# Exploring a minibinder for a CobE/GbiG domain protein

The target, a CobE/GbiG C-terminal domain-containing protein from Alphaproteobacteria: MIVAGFGFTTSATLDSLKQALDATGYAMQIDGVATAADKTQTPAFVDFAKTQDCAVFKVATTEIEAAQTQTQSPISTRERGTGSVAEAAALSAAGPGATLIVSRQISNDRMATCAIAKGPNL

The starting minibinder, 71 residues long: SERNRNVRVTIRIETPEDVRRLKAIFIPVNGSSLEGGVLRVWMPKAKADAFVGRLARNRYSFRVLREEVLQ

Predicted starting complex, target first:
């Protein structure tokens, strides 16, 4: 499964999410979209998900938070996005042994981020 | 750009455990649902086939009940 993981603010719009996905270069190649479970009902995400012809997944918020707070600090990863919500959601949804194929990309309005992972899950 | 028409695939998830596994990760949007052990997905045929293949590879116990071509 190639999955797009998203992080976004409460100000994000459908266009914010589309811009972030487009910036990855993978908009035509994803099998699913994913975000943190507590953000799945956000109107912008719901509206965006309806425009995608693919499966939609949630990732446990505790899983996202654990990835962000552990030793994946920006300093230890040289500001790589290993602690980003978008990357954590993509890797978790893609499953065990998933690989990040596009690190987080940021929408032009900076309200949304998207990363791409590949793995064995749904 | 192929004639990648959307299909609705109706799937019986055979065990309560596998229903719980799906409910933990799946969000019903845009014609998709998971109710009473019945999973419905609505997506292009190629993606639907890949999704069913991933259910099998992830060791879900399931049975495809029907597939309907929608316009």
């Amino acid at each position: 499964m190639i999955v797009a993981g998203f992080g976004f603010t409460t100000s994000a719009t459908l266009d914010s999410l589309k811009q972030a996905l487009d910036a990855t270069g993978y908009a035509m190649q994803i099998d699913g979209v994913a975000t943190a479970a507590d953000k799945t009902q956000t109107p912008a995400f719901v509206d965006f998900a309806k425009t995608q012809d693919c499966a939609v997944f949630k990732v446990a918020t505790t899983e996202i938070e654990a990835a962000q707070t552990q030793t994946q600090s920006p300093i230890s990863t040289r500001e790589r996005g290993t602690g980003s919500v978008a990357e954590a959601a993509a890797l978790s949804a893609a499953g065990p042994g998933a690989t990040l194929i596009v690190s987080r990309q940021i929408s032009n309005d900076r309200m949304a981020t998207c990363a791409i992972a590949k793995g064995p899950n749904l | 750009s192929e004639r990648n028409r959307n299909v609705r695939v109706t799937i019986r998830i055979e065990t309560p455990e596998d229903v719980r596994r799906l409910k933990a990760i799946f969000i019903p949007v845009n014609g998709s649902s998971l109710e009473g052990g019945v999973l419905r997905v609505w997506m292009p045929k190629a993606k639907a086939d890949a999704f069913v293949g991933r259910l099998a590879r992830n060791r879900y116990s399931f049975r495809v009940l029907r597939e309907e071509v929608l316009q």

The site centres on a target strand running from Ala55 to Lys58. Around it lie helix residues such as Lys50 and Ala93, the loop residues Asp31 and Asp53, and both ends of the target chain. The structures and binding effects described here may be plausible, but all are computed rather than measured.

Each step makes one binder mutation in the baseline, the best design so far.

## Step 1: Asn6

What happens on changing asparagine 6 to glutamate? Predicted affinity is lower. Asn6, on the binder's first strand, only grazes target Asp53, and the variant has no reliable pose. Repulsion between the two acidic side chains is a possible cause.

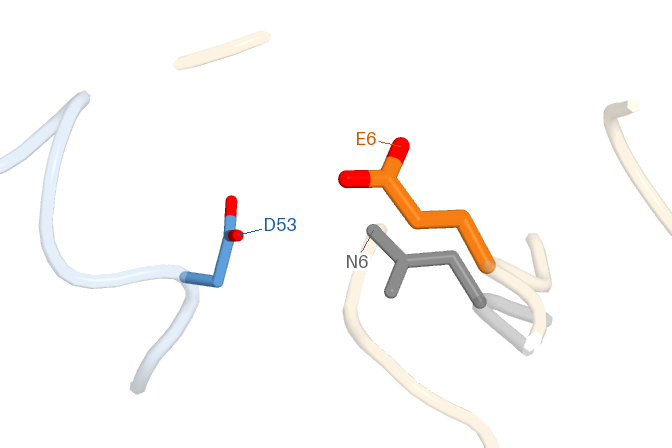
Asparagine 6 to glutamate near target Asp53, with the old side chain gray, the new one orange and the target blue. The close-ups each come from a single predicted structure, whose polar contacts are dashed; some don't hold up in repeat predictions, and the text doesn't count them.

## Step 2: Leu22

How does leucine 22 to glutamate fare in the first helix? The modelled interaction gets weaker. Leu22 hardly reaches target Leu122, yet the variant cannot be placed with confidence. Swapping a hydrophobic side chain for a charge may disturb the binder's own packing.

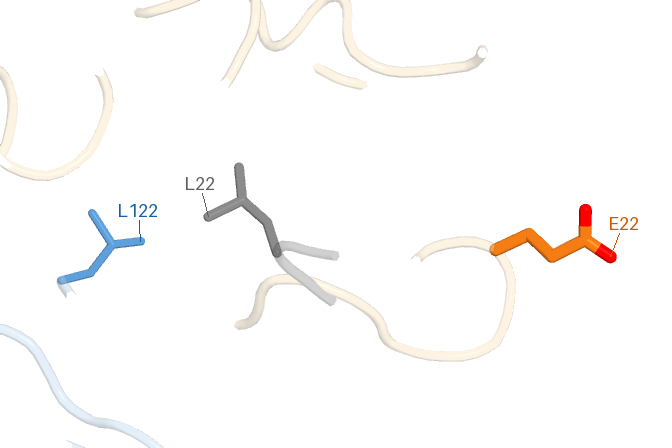
Leucine 22 to glutamate, overlaid on the baseline pose, with target Leu122.

## Step 3: Ile25

What about isoleucine 25 to glutamine, in the same helix? This is expected to reduce affinity. Ile25 rests against target Phe57 and makes a backbone hydrogen bond with target Lys58. With glutamine the pose is uncertain, perhaps because a polar amide is a poorer partner for the aromatic ring.

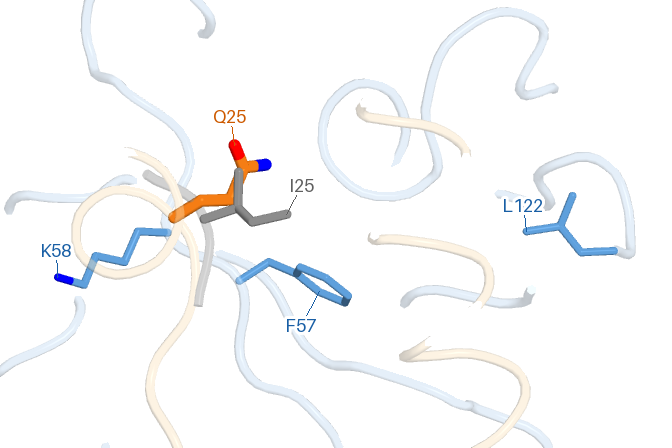
Isoleucine 25 to glutamine, with target Phe57, Lys58 and Leu122.

## Step 4: Val29

Does changing valine 29 to tryptophan matter? Predicted affinity is about the same, so the start remains the baseline. From its loop, Val29 touches target Val56. Tryptophan also reaches target Cys54 and Ala55, and binder Phe26 now meets that alanine, but the broader contact brings no clear benefit.

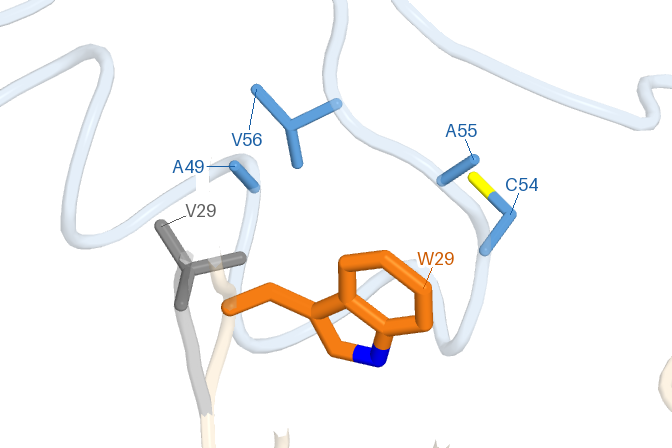
Valine 29 to tryptophan, with target Ala49, Cys54, Ala55 and Val56.

## Step 5: Asn6

What follows from changing asparagine 6 to methionine? The modelled interaction gets stronger, and this variant becomes the baseline. Both side chains merely brush target Asp53, so the contacts do not explain the gain. Methionine might sit better on the binder's strand, without the charge that glutamate brings.

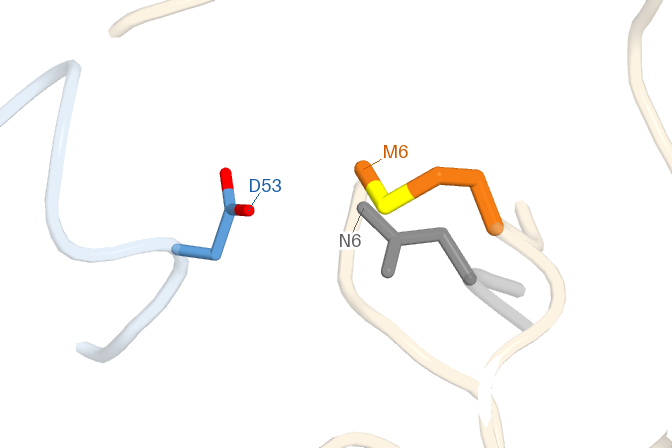
Asparagine 6 to methionine, beside target Asp53.

## Step 6: Ile25

How does isoleucine 25 to valine compare? By the model, the variant is less likely to bind. Valine keeps both the contact with target Phe57 and the backbone bond to target Lys58. Being one carbon smaller, it may fill the space beside the ring less well.

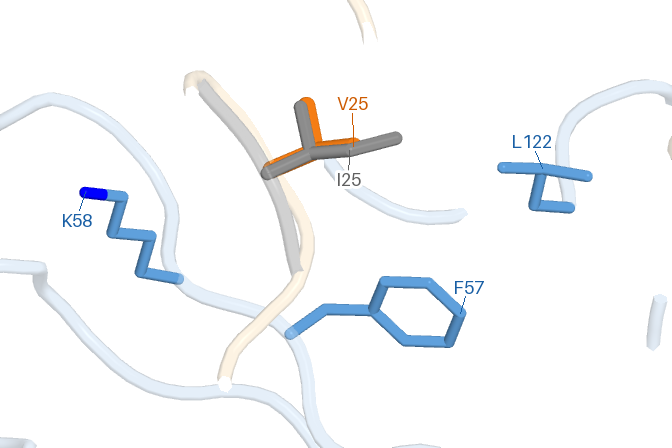
Isoleucine 25 to valine, with target Phe57, Lys58 and Leu122.

## Step 7: Asn30

What is the effect of asparagine 30 to serine? Predicted affinity is essentially unchanged, and the baseline keeps asparagine. Either small polar residue lies against target Lys50, suggesting that this loop contact does not depend on the amide.

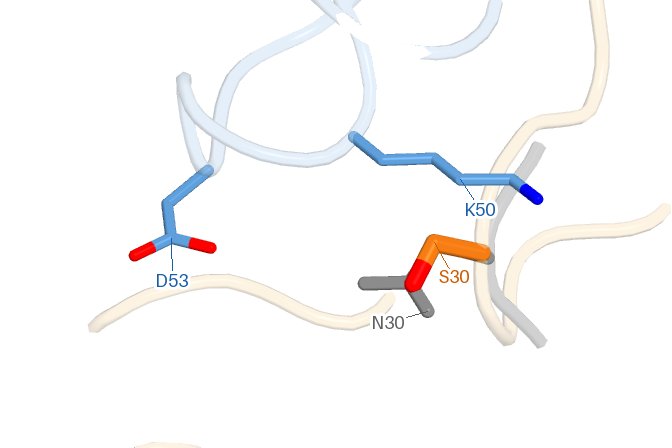
Asparagine 30 to serine, with target Lys50 and Asp53.

## Step 8: Ile25

Where does isoleucine 25 to tyrosine lead? Predicted affinity is far lower. Isoleucine's fit against target Phe57 and Lys58 gives way to an uncertain pose. Together with glutamine and valine, this suggests a position that is selective for size and shape as well as hydrophobicity.

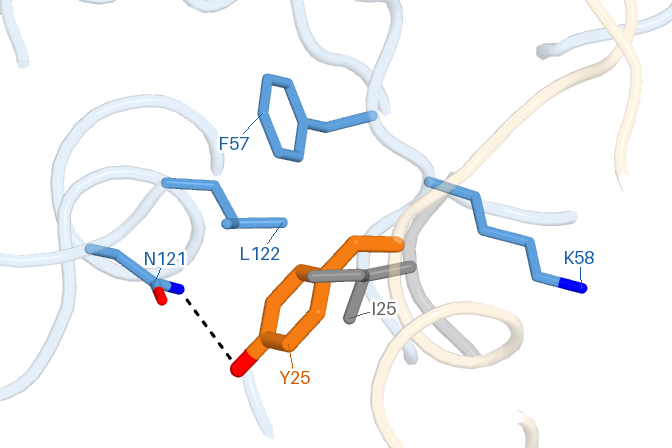
Isoleucine 25 to tyrosine, with target Phe57, Lys58, Asn121 and Leu122.

## Step 9: Asn58

What does asparagine 58 to histidine do in the second helix? The modelled interaction gets much weaker. Asn58 hydrogen-bonds to the backbone of target Pro120 and leans on target Asn121, whereas the variant has no dependable placement. The larger ring may be unable to match the amide's geometry.

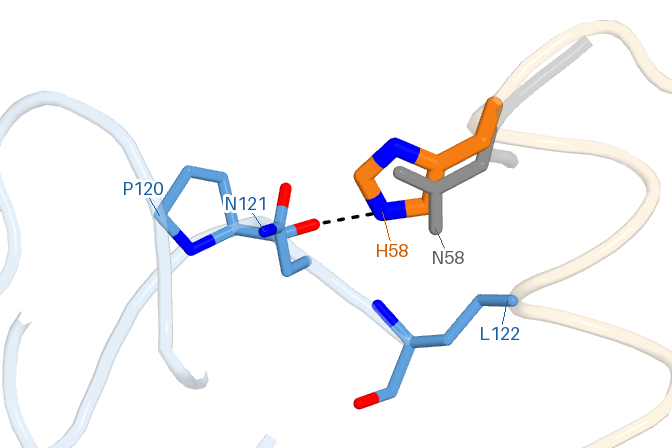
Asparagine 58 to histidine, with target Pro120, Asn121 and Leu122.

## Step 10: Arg57

And arginine 57 to alanine, one position earlier? This is expected to enhance affinity, and it joins Met6 in the baseline. Neither side chain contacts the target steadily, although binder Val29 now reaches target Ala49. The benefit may be indirect, since alanine suits helices and removes a charge from an arginine-rich stretch.

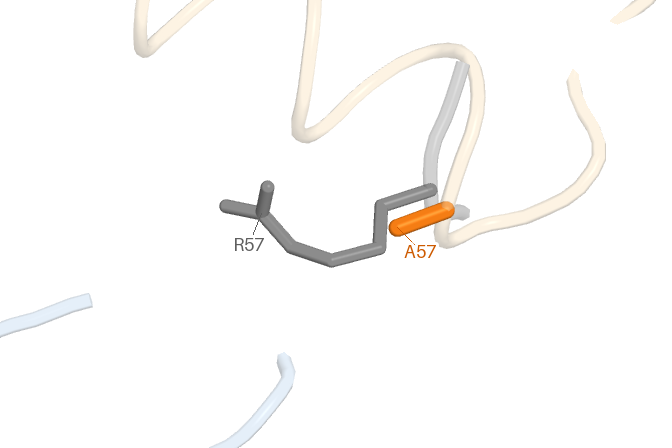
Arginine 57 to alanine, with no target residue near enough to draw.

## Step 11: Asn58

How does the design respond to asparagine 58 to threonine? It is far less likely to bind, by the model. Asparagine's contacts with target Pro120 and Asn121 again give way to an unreliable pose. Threonine can hydrogen-bond but, like histidine, may put its donor in the wrong place.

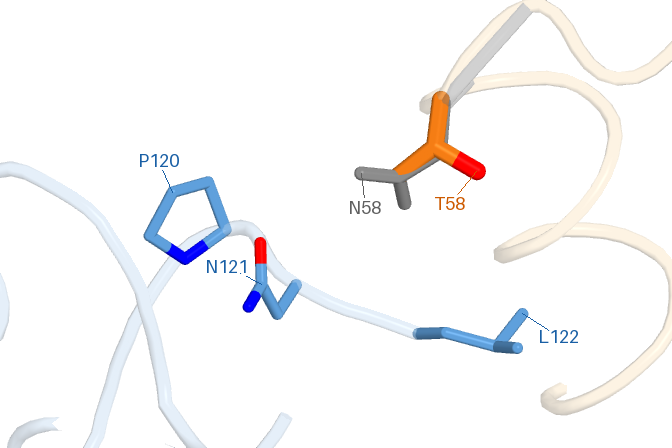
Asparagine 58 to threonine, overlaid on the baseline pose, with target Pro120, Asn121 and Leu122.

## Step 12: Ile27

What comes of isoleucine 27 to proline? Predicted affinity falls sharply. Ile27, in a loop, contacts target Thr40, Val56, Phe57 and Lys58, and pairs its backbone with that of Val56. The variant has no trustworthy pose. Proline lacks a backbone NH and restricts the chain, which probably disrupts this pairing.

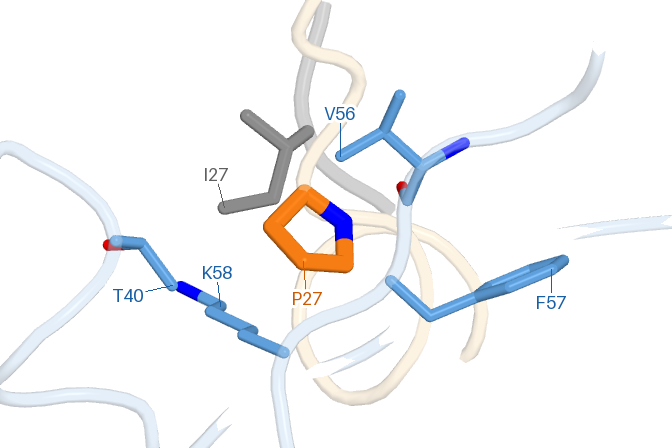
Isoleucine 27 to proline, overlaid on the baseline pose, with target Thr40, Val56, Phe57 and Lys58.

## Step 13: Ala24

Does alanine 24 to valine make a difference? It is expected to reduce affinity greatly. Ala24 only skims target Lys58, yet the variant's placement is doubtful. Branched valine may crowd its neighbours or strain the first helix next to binder Ile25.

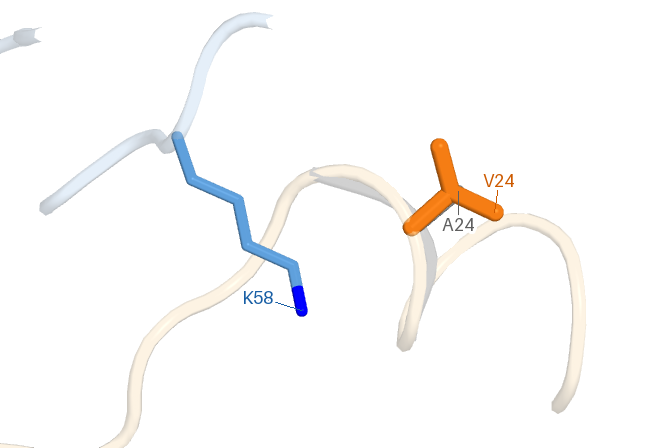
Alanine 24 to valine, beside target Lys58.

## Step 14: Arg54

How does arginine 54 to tryptophan fare in the second helix? The modelled interaction gets much stronger, and the mutation enters the baseline. Arginine lies against target Met1 and Leu122. Tryptophan keeps Met1, exchanges Leu122 for Phe57 and hydrogen-bonds to the backbone of target Ala93. Its broad ring and NH plausibly suit a hydrophobic patch with a carbonyl nearby.

The pose also shifts. Binder Lys47, Ala50 and Phe51 gain contacts with target Cys54, Asp31 and Phe57, respectively, while binder Met6, Ile27 and Val29 lose theirs with target Asp53, Phe57 and Ala49.

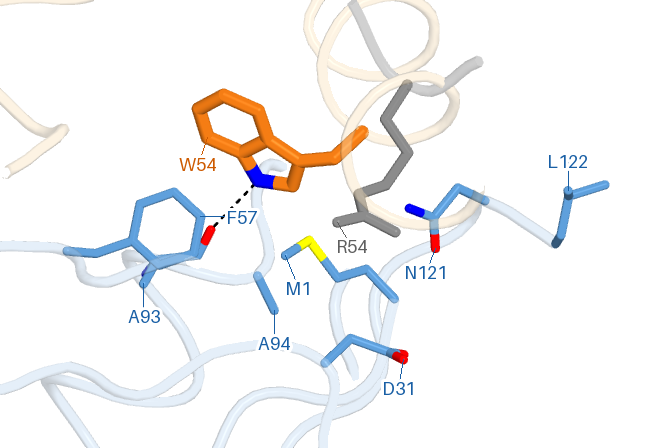
Arginine 54 to tryptophan, with target residues including Met1, Phe57, Ala93 and Leu122.

## Step 15: Ala50

What about alanine 50 to tyrosine, a helical turn away? Predicted affinity is much lower. Alanine sits against target Asp31, and tyrosine keeps that contact while adding target Met1. The ring may crowd a close approach, where binder Trp54 already touches the same methionine.

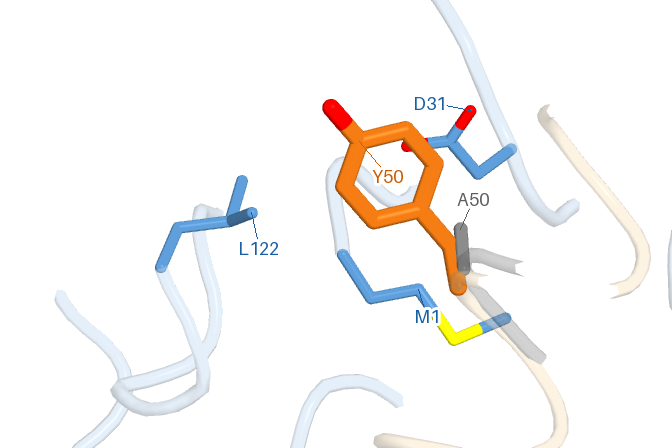
Alanine 50 to tyrosine, with target Met1, Asp31 and Leu122.

## Step 16: Phe51

What results from phenylalanine 51 to valine? The modelled interaction is about as strong as before, and phenylalanine stays. Its ring reaches from the second helix to target Ala55 and Phe57, whereas valine touches target Met1. The ring therefore seems dispensable, or the new contact compensates.

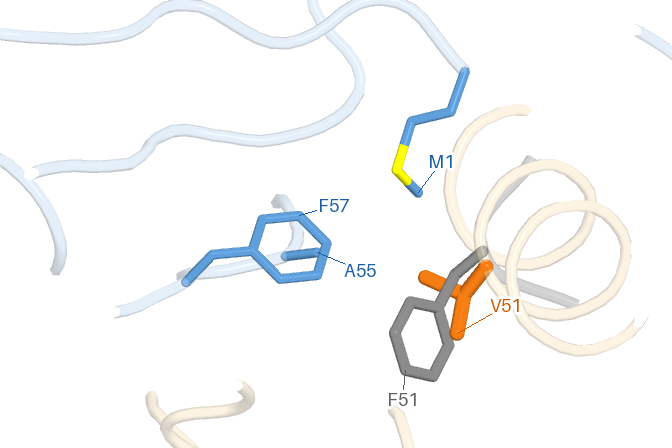
Phenylalanine 51 to valine, with target Met1, Ala55 and Phe57.

## Step 17: Ala57

How does alanine 57 to leucine compare? Expected affinity hardly moves, so alanine stays. In the current pose Ala57 touches target Asn121, while leucine reaches target Pro96 and Pro120. Binder Lys47 also gains a hydrogen bond to the backbone of target Ile30. Alanine and leucine are both uncharged and suit helices, which may explain the tie.

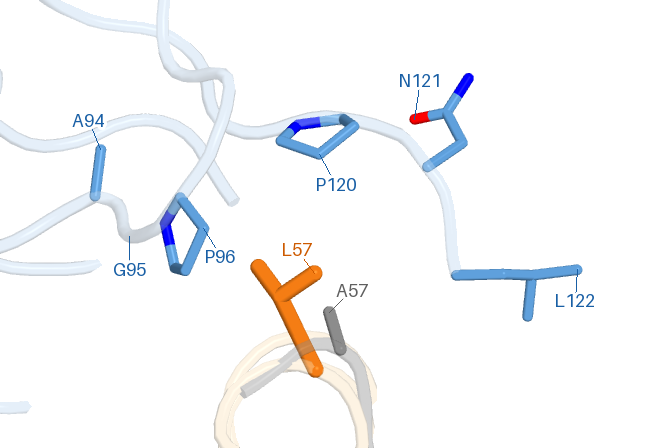
Alanine 57 to leucine, with target residues including Pro96, Pro120 and Asn121.

## The final design

The best design combines asparagine 6 to methionine, arginine 57 to alanine and arginine 54 to tryptophan. Its predicted affinity is far higher than that of the start, and its interface is modelled with confidence.

Its sequence: SERNRMVRVTIRIETPEDVRRLKAIFIPVNGSSLEGGVLRVWMPKAKADAFVGWLAANRYSFRVLREEVLQ

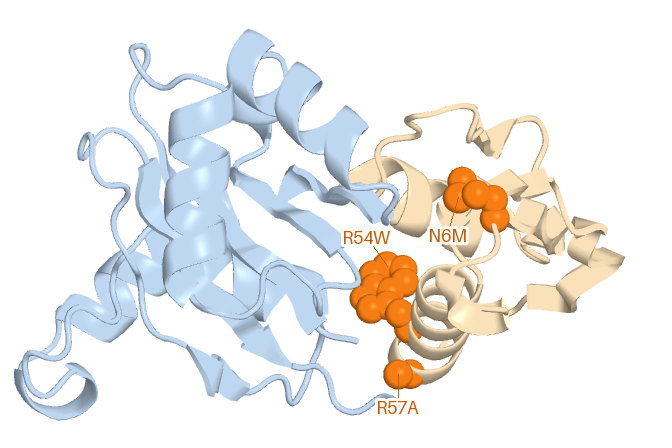
The final complex, with the target pale blue, the binder pale orange and side chains that differ from the start as orange spheres.

## What this target wants

The predictions favor a binder that pairs its backbone with target Val56 and Lys58 and covers that strand with hydrophobic side chains. Binder Ile25 and Ile27 do this work, and isoleucine outperforms the smaller, polar and aromatic alternatives tried at 25. On the second helix, they favor tryptophan at 54, against target Met1 and Phe57 and bonded to the backbone of target Ala93.

Elsewhere on the binder, the model prefers small residues at 24 and 50, methionine at 6, and alanine or leucine at 57. Asparagine is the best residue tried at 58, although those comparisons precede the pose shift and it makes no steady target contact in the final design. Positions 29, 30 and 51 tolerate the mutations tried.

The predictions argue against glutamate at binder positions 6 and 22, proline at 27, and added bulk at 24, 25 or 50, even when a larger side chain touches more of the target.